Shaping a minibinder against glucose-6-phosphate isomerase

The target, glucose-6-phosphate isomerase from Erysipelotrichaceae (possibly a single domain of it): MKQAEHKIPVTKAQLHQHWQQRMEGDNLTNKIVRIKDADYFDTTDPNLDPEQIIYEVTLKESSPETGHLHWGHIILNPGKINDEYFMTRGHYHVNDHTEEYILCMGGYGFLMYLDKDGNCWCEEMEEGSLHHIPAGVGRRIINLDDQPLHLSFCVPADSGTQEFDFEGGVFPCRIFDDNGEPAIRVDLPPVNDGEDESAAEIEALLKM

The starting design, a 77-residue minibinder: MRRRRRRRRNYIVEIRRRRIGGRRMFIVQIRRVRSGSDPPFPSSSDDEIERVLDEEEARELLRRLVLLYLRFVRRRR

Structure prediction before any mutation:
Amino acid sequence: MKQAEHKIPVTKAQLHQHWQQRMEGDNLTNKIVRIKDADYFDTTDPNLDPEQIIYEVTLKESSPETGHLHWGHIILNPGKINDEYFMTRGHYHVNDHTEEYILCMGGYGFLMYLDKDGNCWCEEMEEGSLHHIPAGVGRRIINLDDQPLHLSFCVPADSGTQEFDFEGGVFPCRIFDDNGEPAIRVDLPPVNDGEDESAAEIEALLKM
Amino acid sequence: MRRRRRRRRNYIVEIRRRRIGGRRMFIVQIRRVRSGSDPPFPSSSDDEIERVLDEEEARELLRRLVLLYLRFVRRRR
């Protein structure tokens, strides 16, 4: 009884994404965000280590042509700054017709969505959760656990990244630790008394 | 680049989930923090508002706050 020989070339995969590990392969790019890089947090506390890593992204890129894909892996570390959980900066796609899938491969956190109609909501991220991010929707990831949050994603290569414009502000919805429970905080931009009707609008909205 | 911070106000809105009587409710607390104030000493009652909302009400309030924030950011560009 004879085994059939292979009649076609067979090789190993060029990239490996093992469970809860860094992405492996050639020609990867890596982005690291440390506390010193995180202009979306208040990092003035002198006890903070400016070199501490908040998160890192490893990416296998293709040329930005229609039909091409990027694959990426995010490791979002556990931690807090002023009771606020470590989180990604937040962004949306330049190409607002592109969607994304993200798979959580370990840890626990929130995937926070923000659409242009002002709706803000979260999905729980846990090992094995699979998240569809619709086109045109902003996203931010928050680590609620004491272990790293590991995420793999696939996105069209022509999607592009547009970070939220944070002149004087940040992604509006933030998550902080309230006695062991996550709570949403909205820090509205500073307003001058008498120069900006926004202060009156805020107070009128909240008194209804 | 050096700014005077007198007479500016920061608004902080916090939304906390609690179970009240077996129902999921949302405690919304709004604080007014005066710009340039280093010590956040206990505010007077007129600097703090608290509401208890159901989920639909809390989502709508959050949406309105986000829209207000986004309008504010747009005006500054």

The site combined a strand, a helix and nearby loops. The binder's first strand paired through backbone hydrogen bonds with the target stretch from Ile184 to Asp193. The binder's helix lay across target Gly118, Pro172 and Leu188, and against the target helix bearing Glu201, Ile202 and Leu205.

Every structure and binding outcome here is a computer prediction, not a measurement. In each round a script changed the best design so far, the incumbent, and the result was compared with it.

Round 1. After Arg63→Asp in the binder's helix, predicted affinity decreased. The arginine had rested against target Gly118 and Asn119, whereas the variant could not be placed on the target with confidence. Aspartate is shorter and brings a negative charge near target Asp117, so lost packing and repulsion may both have mattered. Arg63 stayed.

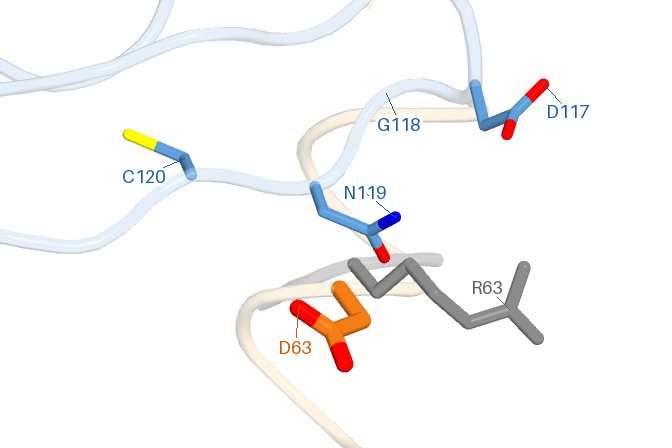
Arg63→Asp beside target Asp117, Gly118 and Asn119, with the old side chain gray, the new one orange and target residues blue. Each close-up shows one of several predicted models, with close polar atoms joined by dashes; the discussion ignores those that don't recur across predictions.

Round 2. For the Val73→Trp variant, modelled affinity improved. Valine, late in the binder's helix, had made no lasting contact, but tryptophan reached Phe166 in a target loop. Its broad ring system probably buried nonpolar surface that valine was too short to cover. Binder Arg63 also gained a hydrogen bond to the backbone of target Asp117. This design became the incumbent.

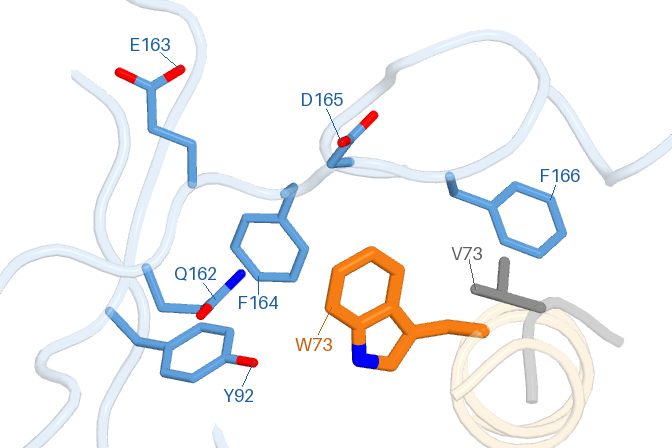
Val73→Trp with target Tyr92, Phe164 and Phe166.

Round 3. Taken on its own, Trp73→His appeared to disfavor binding in the model. At the same helix position, histidine gave up the packing on target Phe166 and only grazed Gly168. Its smaller, more polar ring seemed a poor substitute, suggesting that size and nonpolar surface mattered more than aromaticity alone. Trp73 was kept.

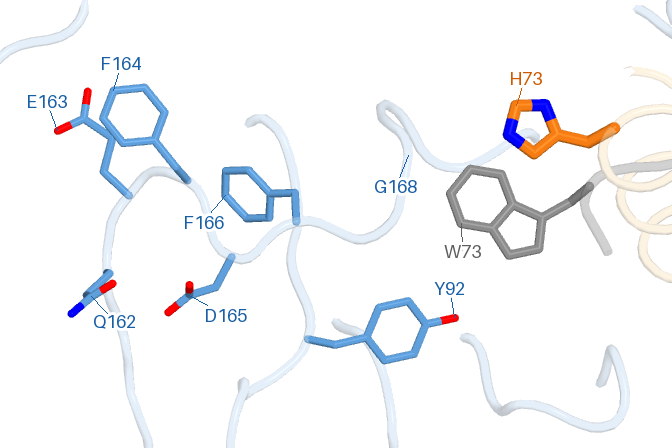
Trp73→His with target Phe164, Phe166 and Gly168.

Round 4. The prediction for Arg7→Gly was essentially unaltered binding. In the incumbent this arginine, in the loop before the binder's first strand, had no settled contact, and glycine merely brushed target Val191, Asn192 and Asp193. The side chain apparently had little to contribute. The incumbent stood.

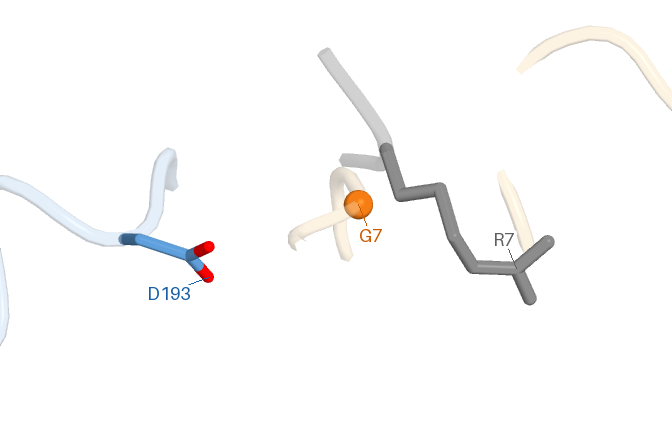
Arg7→Gly near target Asp193.

Round 5. Following Ile49→Val in the binder's third strand, computed affinity was maintained. Isoleucine had leaned on target Leu206, which the shorter valine hardly reached. That contact was probably peripheral, since loosening it had no clear cost. The change was not adopted.

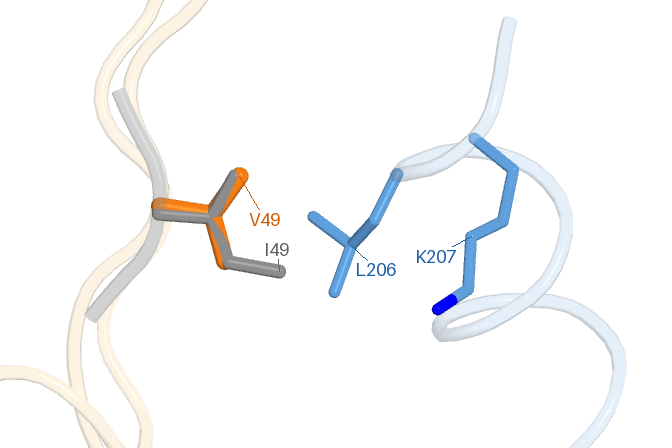
Ile49→Val beside target Leu206 and Lys207.

Round 6. With Val13→Gln, predicted affinity declined sharply. Val13 sat in the binder's first strand, its backbone hydrogen-bonded to target Val186, and the variant had no reliable docked position. Glutamine can make the same backbone bonds, so the likely trouble was replacing a compact, strand-favoring side chain with a longer polar one. Val13 remained.

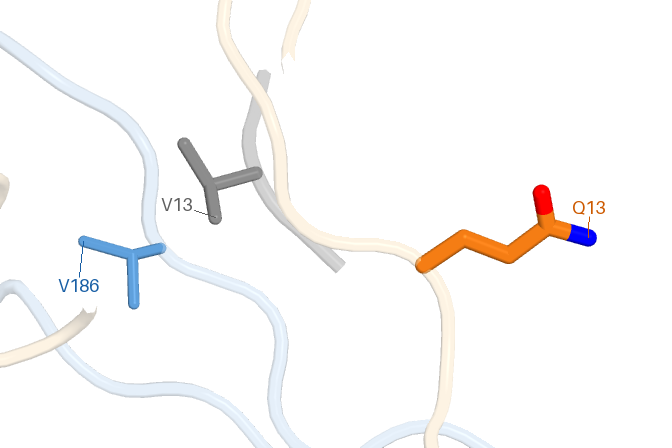
Val13→Gln, laid onto the earlier design's pose, with target Val186.

Round 7. By itself, Val13→His appeared to disfavor binding strongly in the model. Again the strand's pairing with target Val186 gave way to an uncertain placement. Two quite different side chains had now fared alike, both larger and more polar than valine, which suggested a snug, nonpolar spot. The incumbent was unchanged.

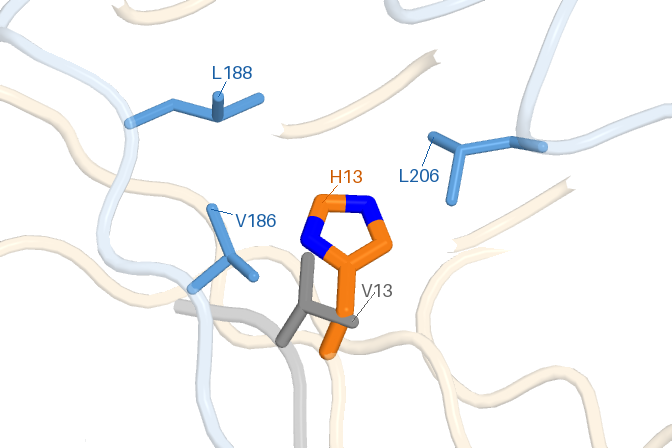
Val13→His with target Val186, Leu188 and Leu206.

Round 8. For Leu70→Tyr, the model returned improved binding. The leucine, in the binder's helix, had no consistent partner. Tyrosine packed on target Pro172 and hydrogen-bonded to the backbone of Val170, plausibly suiting a loop that offered both a nonpolar ring and exposed backbone. The binder also shifted, bringing its Leu65 onto target Val186 and its Phe72 onto Leu188 and Val191, while its first strand left target Phe176. The benefit may therefore have been spread across the interface. This became the incumbent.

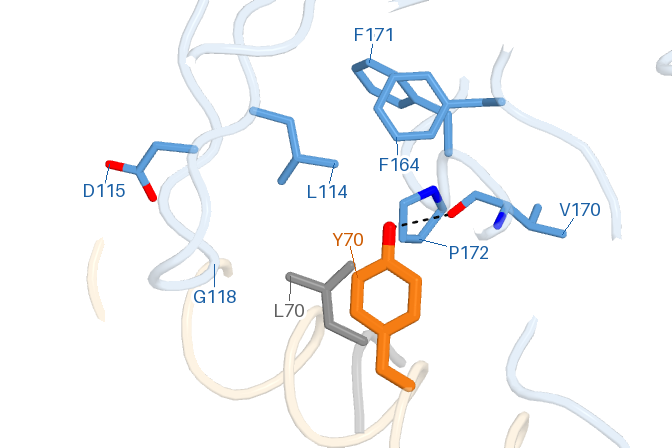
Leu70→Tyr with target Phe164, Val170, Phe171 and Pro172.

Round 9. Expected affinity after Tyr69→Phe in the binder's helix stayed about level. Phenylalanine covered the same target residues as tyrosine: Val170, Pro172 and the run from Val186 to Pro189. The ring evidently did the packing, and the hydroxyl looked dispensable here. Tyr69 was retained.

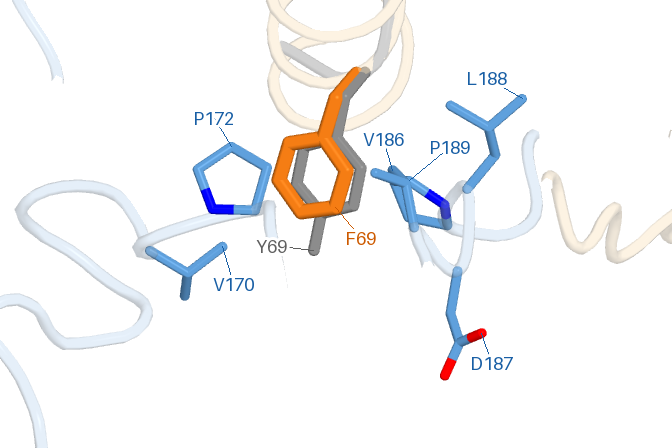
Tyr69→Phe with target Val170, Pro172 and Val186 through Pro189.

Round 10. For the Tyr11→His variant, predicted affinity held steady. In the binder's first strand, histidine preserved both the backbone pairing with target Leu188 and the packing on Leu188 and Ile202. A smaller ring seemed sufficient, but the incumbent kept its place.

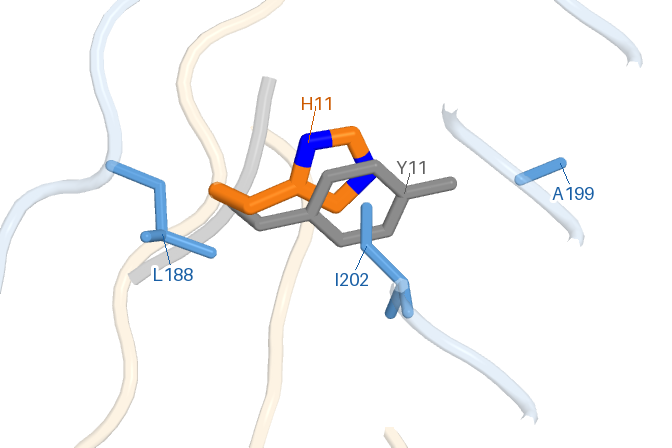
Tyr11→His with target Leu188, Ala199 and Ile202.

Round 11. On its own, Arg16→Tyr was predicted to disfavor binding heavily. The arginine, further along the first strand, had formed a salt bridge with target Asp178, while the neutral tyrosine packed on Ala183 instead. New hydrogen bonds appeared toward the strand's other end, but binder Leu65 and Phe72 lost packing on the target strand. The missing charge pair was the likeliest cause of the decline. Arg16 stayed.

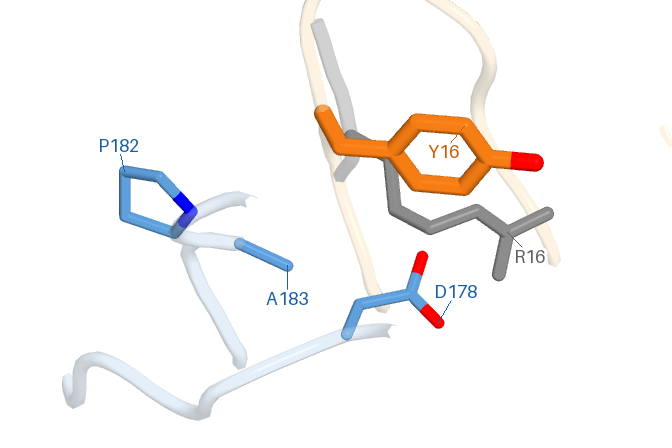
Arg16→Tyr with target Asp178, Pro182 and Ala183.

Round 12. The model's result for Val66→Leu was severely impaired binding. Valine, in the middle of the binder's helix, had sat against target Gly118, and with leucine no dependable arrangement of the complex emerged. Glycine lets a partner come very close to the backbone, so even a modestly longer side chain may have crowded it. The change was dropped.

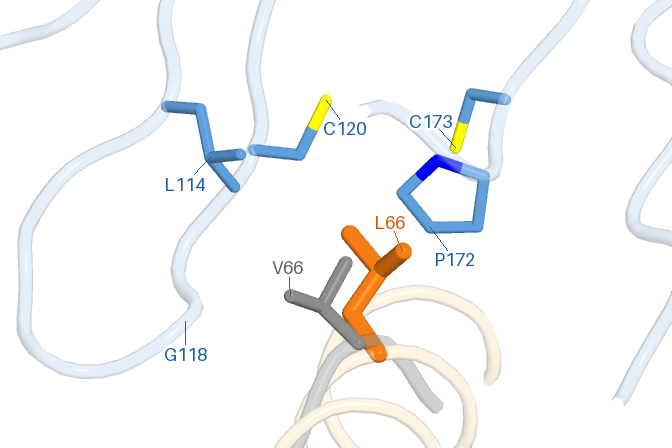
Val66→Leu with target Leu114, Gly118, Cys120 and Pro172.

Round 13. Following Tyr69→Leu and Arg77→Lys together, computed affinity decreased steeply. Position 77, the binder's tail end, had no stable contact with either residue. In the helix, Leu69 kept target Pro172, Val186 and Leu188 and picked up Phe166, but lost Val170, Asp187 and Pro189. Binder Tyr70 lost its hydrogen bond to target Val170, and binder Glu14 its salt bridge with Arg185. Since phenylalanine had been tolerated, losing the flat ring was a plausible explanation, though neither change was tested alone. Neither was kept.

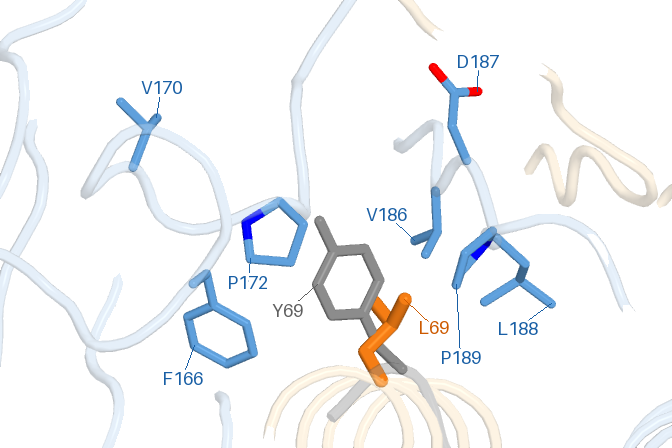
Tyr69→Leu with target Phe166, Val170, Pro172, Leu188 and Pro189.

Round 14. With Arg75→Trp, modelled affinity declined. Near the end of the binder's helix, arginine had formed a salt bridge with target Glu201, whereas tryptophan found no regular partner. The binder shifted, and its Leu65 and Phe72 lost some packing on the target strand. This acidic edge appeared to suit a positive charge better than a large ring. Arg75 remained.

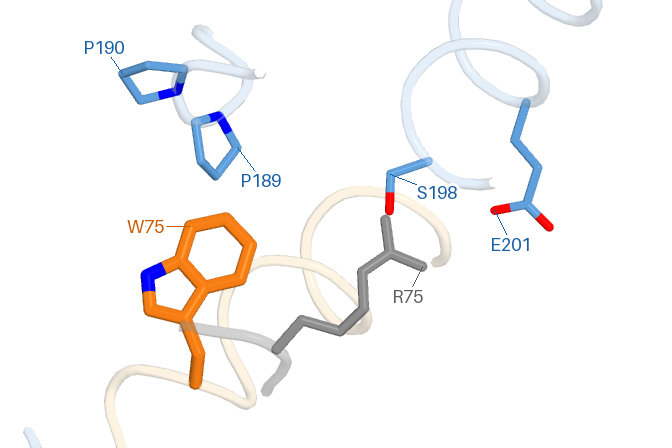
Arg75→Trp with target Pro189, Ser198 and Glu201.

Round 15. Taken alone, Leu68→Val appeared to disfavor binding greatly in the prediction. Leucine had reached from the binder's helix to pack on target Glu201, and the valine variant had no well-defined position on the target. Valine is shorter and less comfortable in a helix, and either could have weakened the meeting of the two helices. Leu68 was kept.

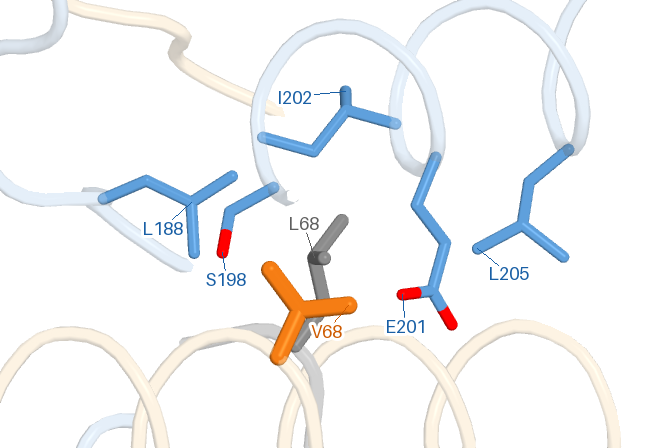
Leu68→Val with target Glu201, Ile202 and Leu205.

Round 16. For Ile49→Gln combined with Phe72→Leu, the model predicted improved binding. In the third strand, glutamine gave up isoleucine's contact with target Leu206. In the helix, Leu72 held on to target Pro189, Ser198 and Ile202 but no longer touched Leu188 or Val191. Meanwhile binder Arg7 and Arg9 gained backbone hydrogen bonds to target Asp193 and Val191, and binder Tyr11 gained a hydrogen bond to Glu203. The smaller leucine may have let the strands pair further, but those bonds had also appeared in round 11, so they did not fully explain the gain. Neither change could be credited separately, and both entered the incumbent.

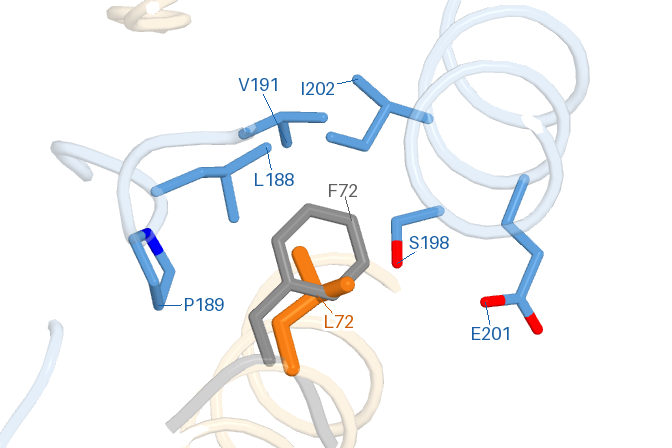
Phe72→Leu with target Leu188, Pro189, Val191, Ser198 and Ile202.

Round 17. After Tyr11→His together with Ile30→Val, predicted affinity was about the same. In the first strand, histidine kept the backbone pairing with target Leu188, the packing on Leu188, Ile202 and Leu206, and a hydrogen bond to Glu203. In the second strand, valine still reached target Leu206. The smaller residues seemed to do much the same jobs, and the incumbent stood.

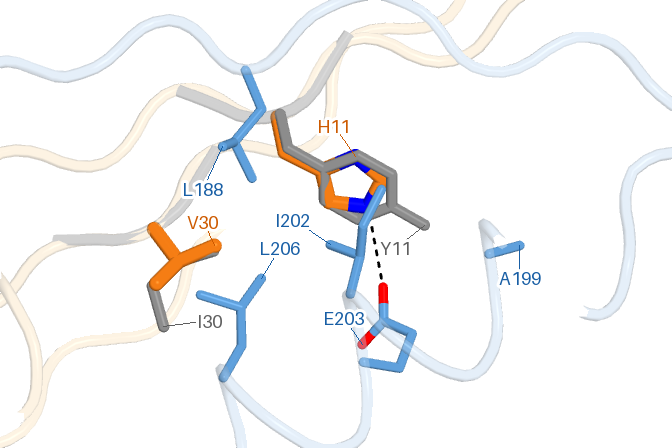
Tyr11→His and Ile30→Val with target Leu188, Ile202, Glu203 and Leu206.

The best design was the one from round 16, carrying Ile49→Gln, Leu70→Tyr, Phe72→Leu and Val73→Trp. Its interface was confidently modelled, and it was predicted to bind far better than the starting design.

Its sequence: MRRRRRRRRNYIVEIRRRRIGGRRMFIVQIRRVRSGSDPPFPSSSDDEQERVLDEEEARELLRRLVLLYYRLWRRRR

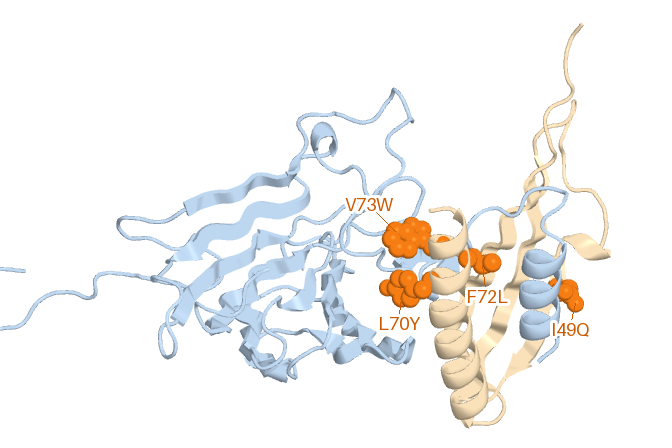
The whole final complex, with the target pale blue, the binder pale orange and side chains that differ from the start as orange spheres.

For this target, the predictions favor a binder strand paired along target Ile184 to Asp193, with a compact valine at binder position 13 and a positive side chain at 16 facing target Asp178. On the binder's helix they favor a small valine at 66 against target Gly118, leucine at 68 against the target helix, and arginines at 63 and 75. Aromatics suit the target's loops: tyrosine or phenylalanine at 69, tyrosine at 70 by Val170 and Pro172, and tryptophan at 73 on Phe166. Leucine at 72 was favored together with glutamine at 49, while binder positions 7, 11, 30 and 49 tolerated smaller residues.

The predictions argue against larger polar residues at 13, extra length at 66, a shorter branched residue at 68, a small polar ring at 73 and an acid at 63. They also disfavor trading the salt bridges at 16 and 75 for aromatics and, less certainly, removing the ring at 69.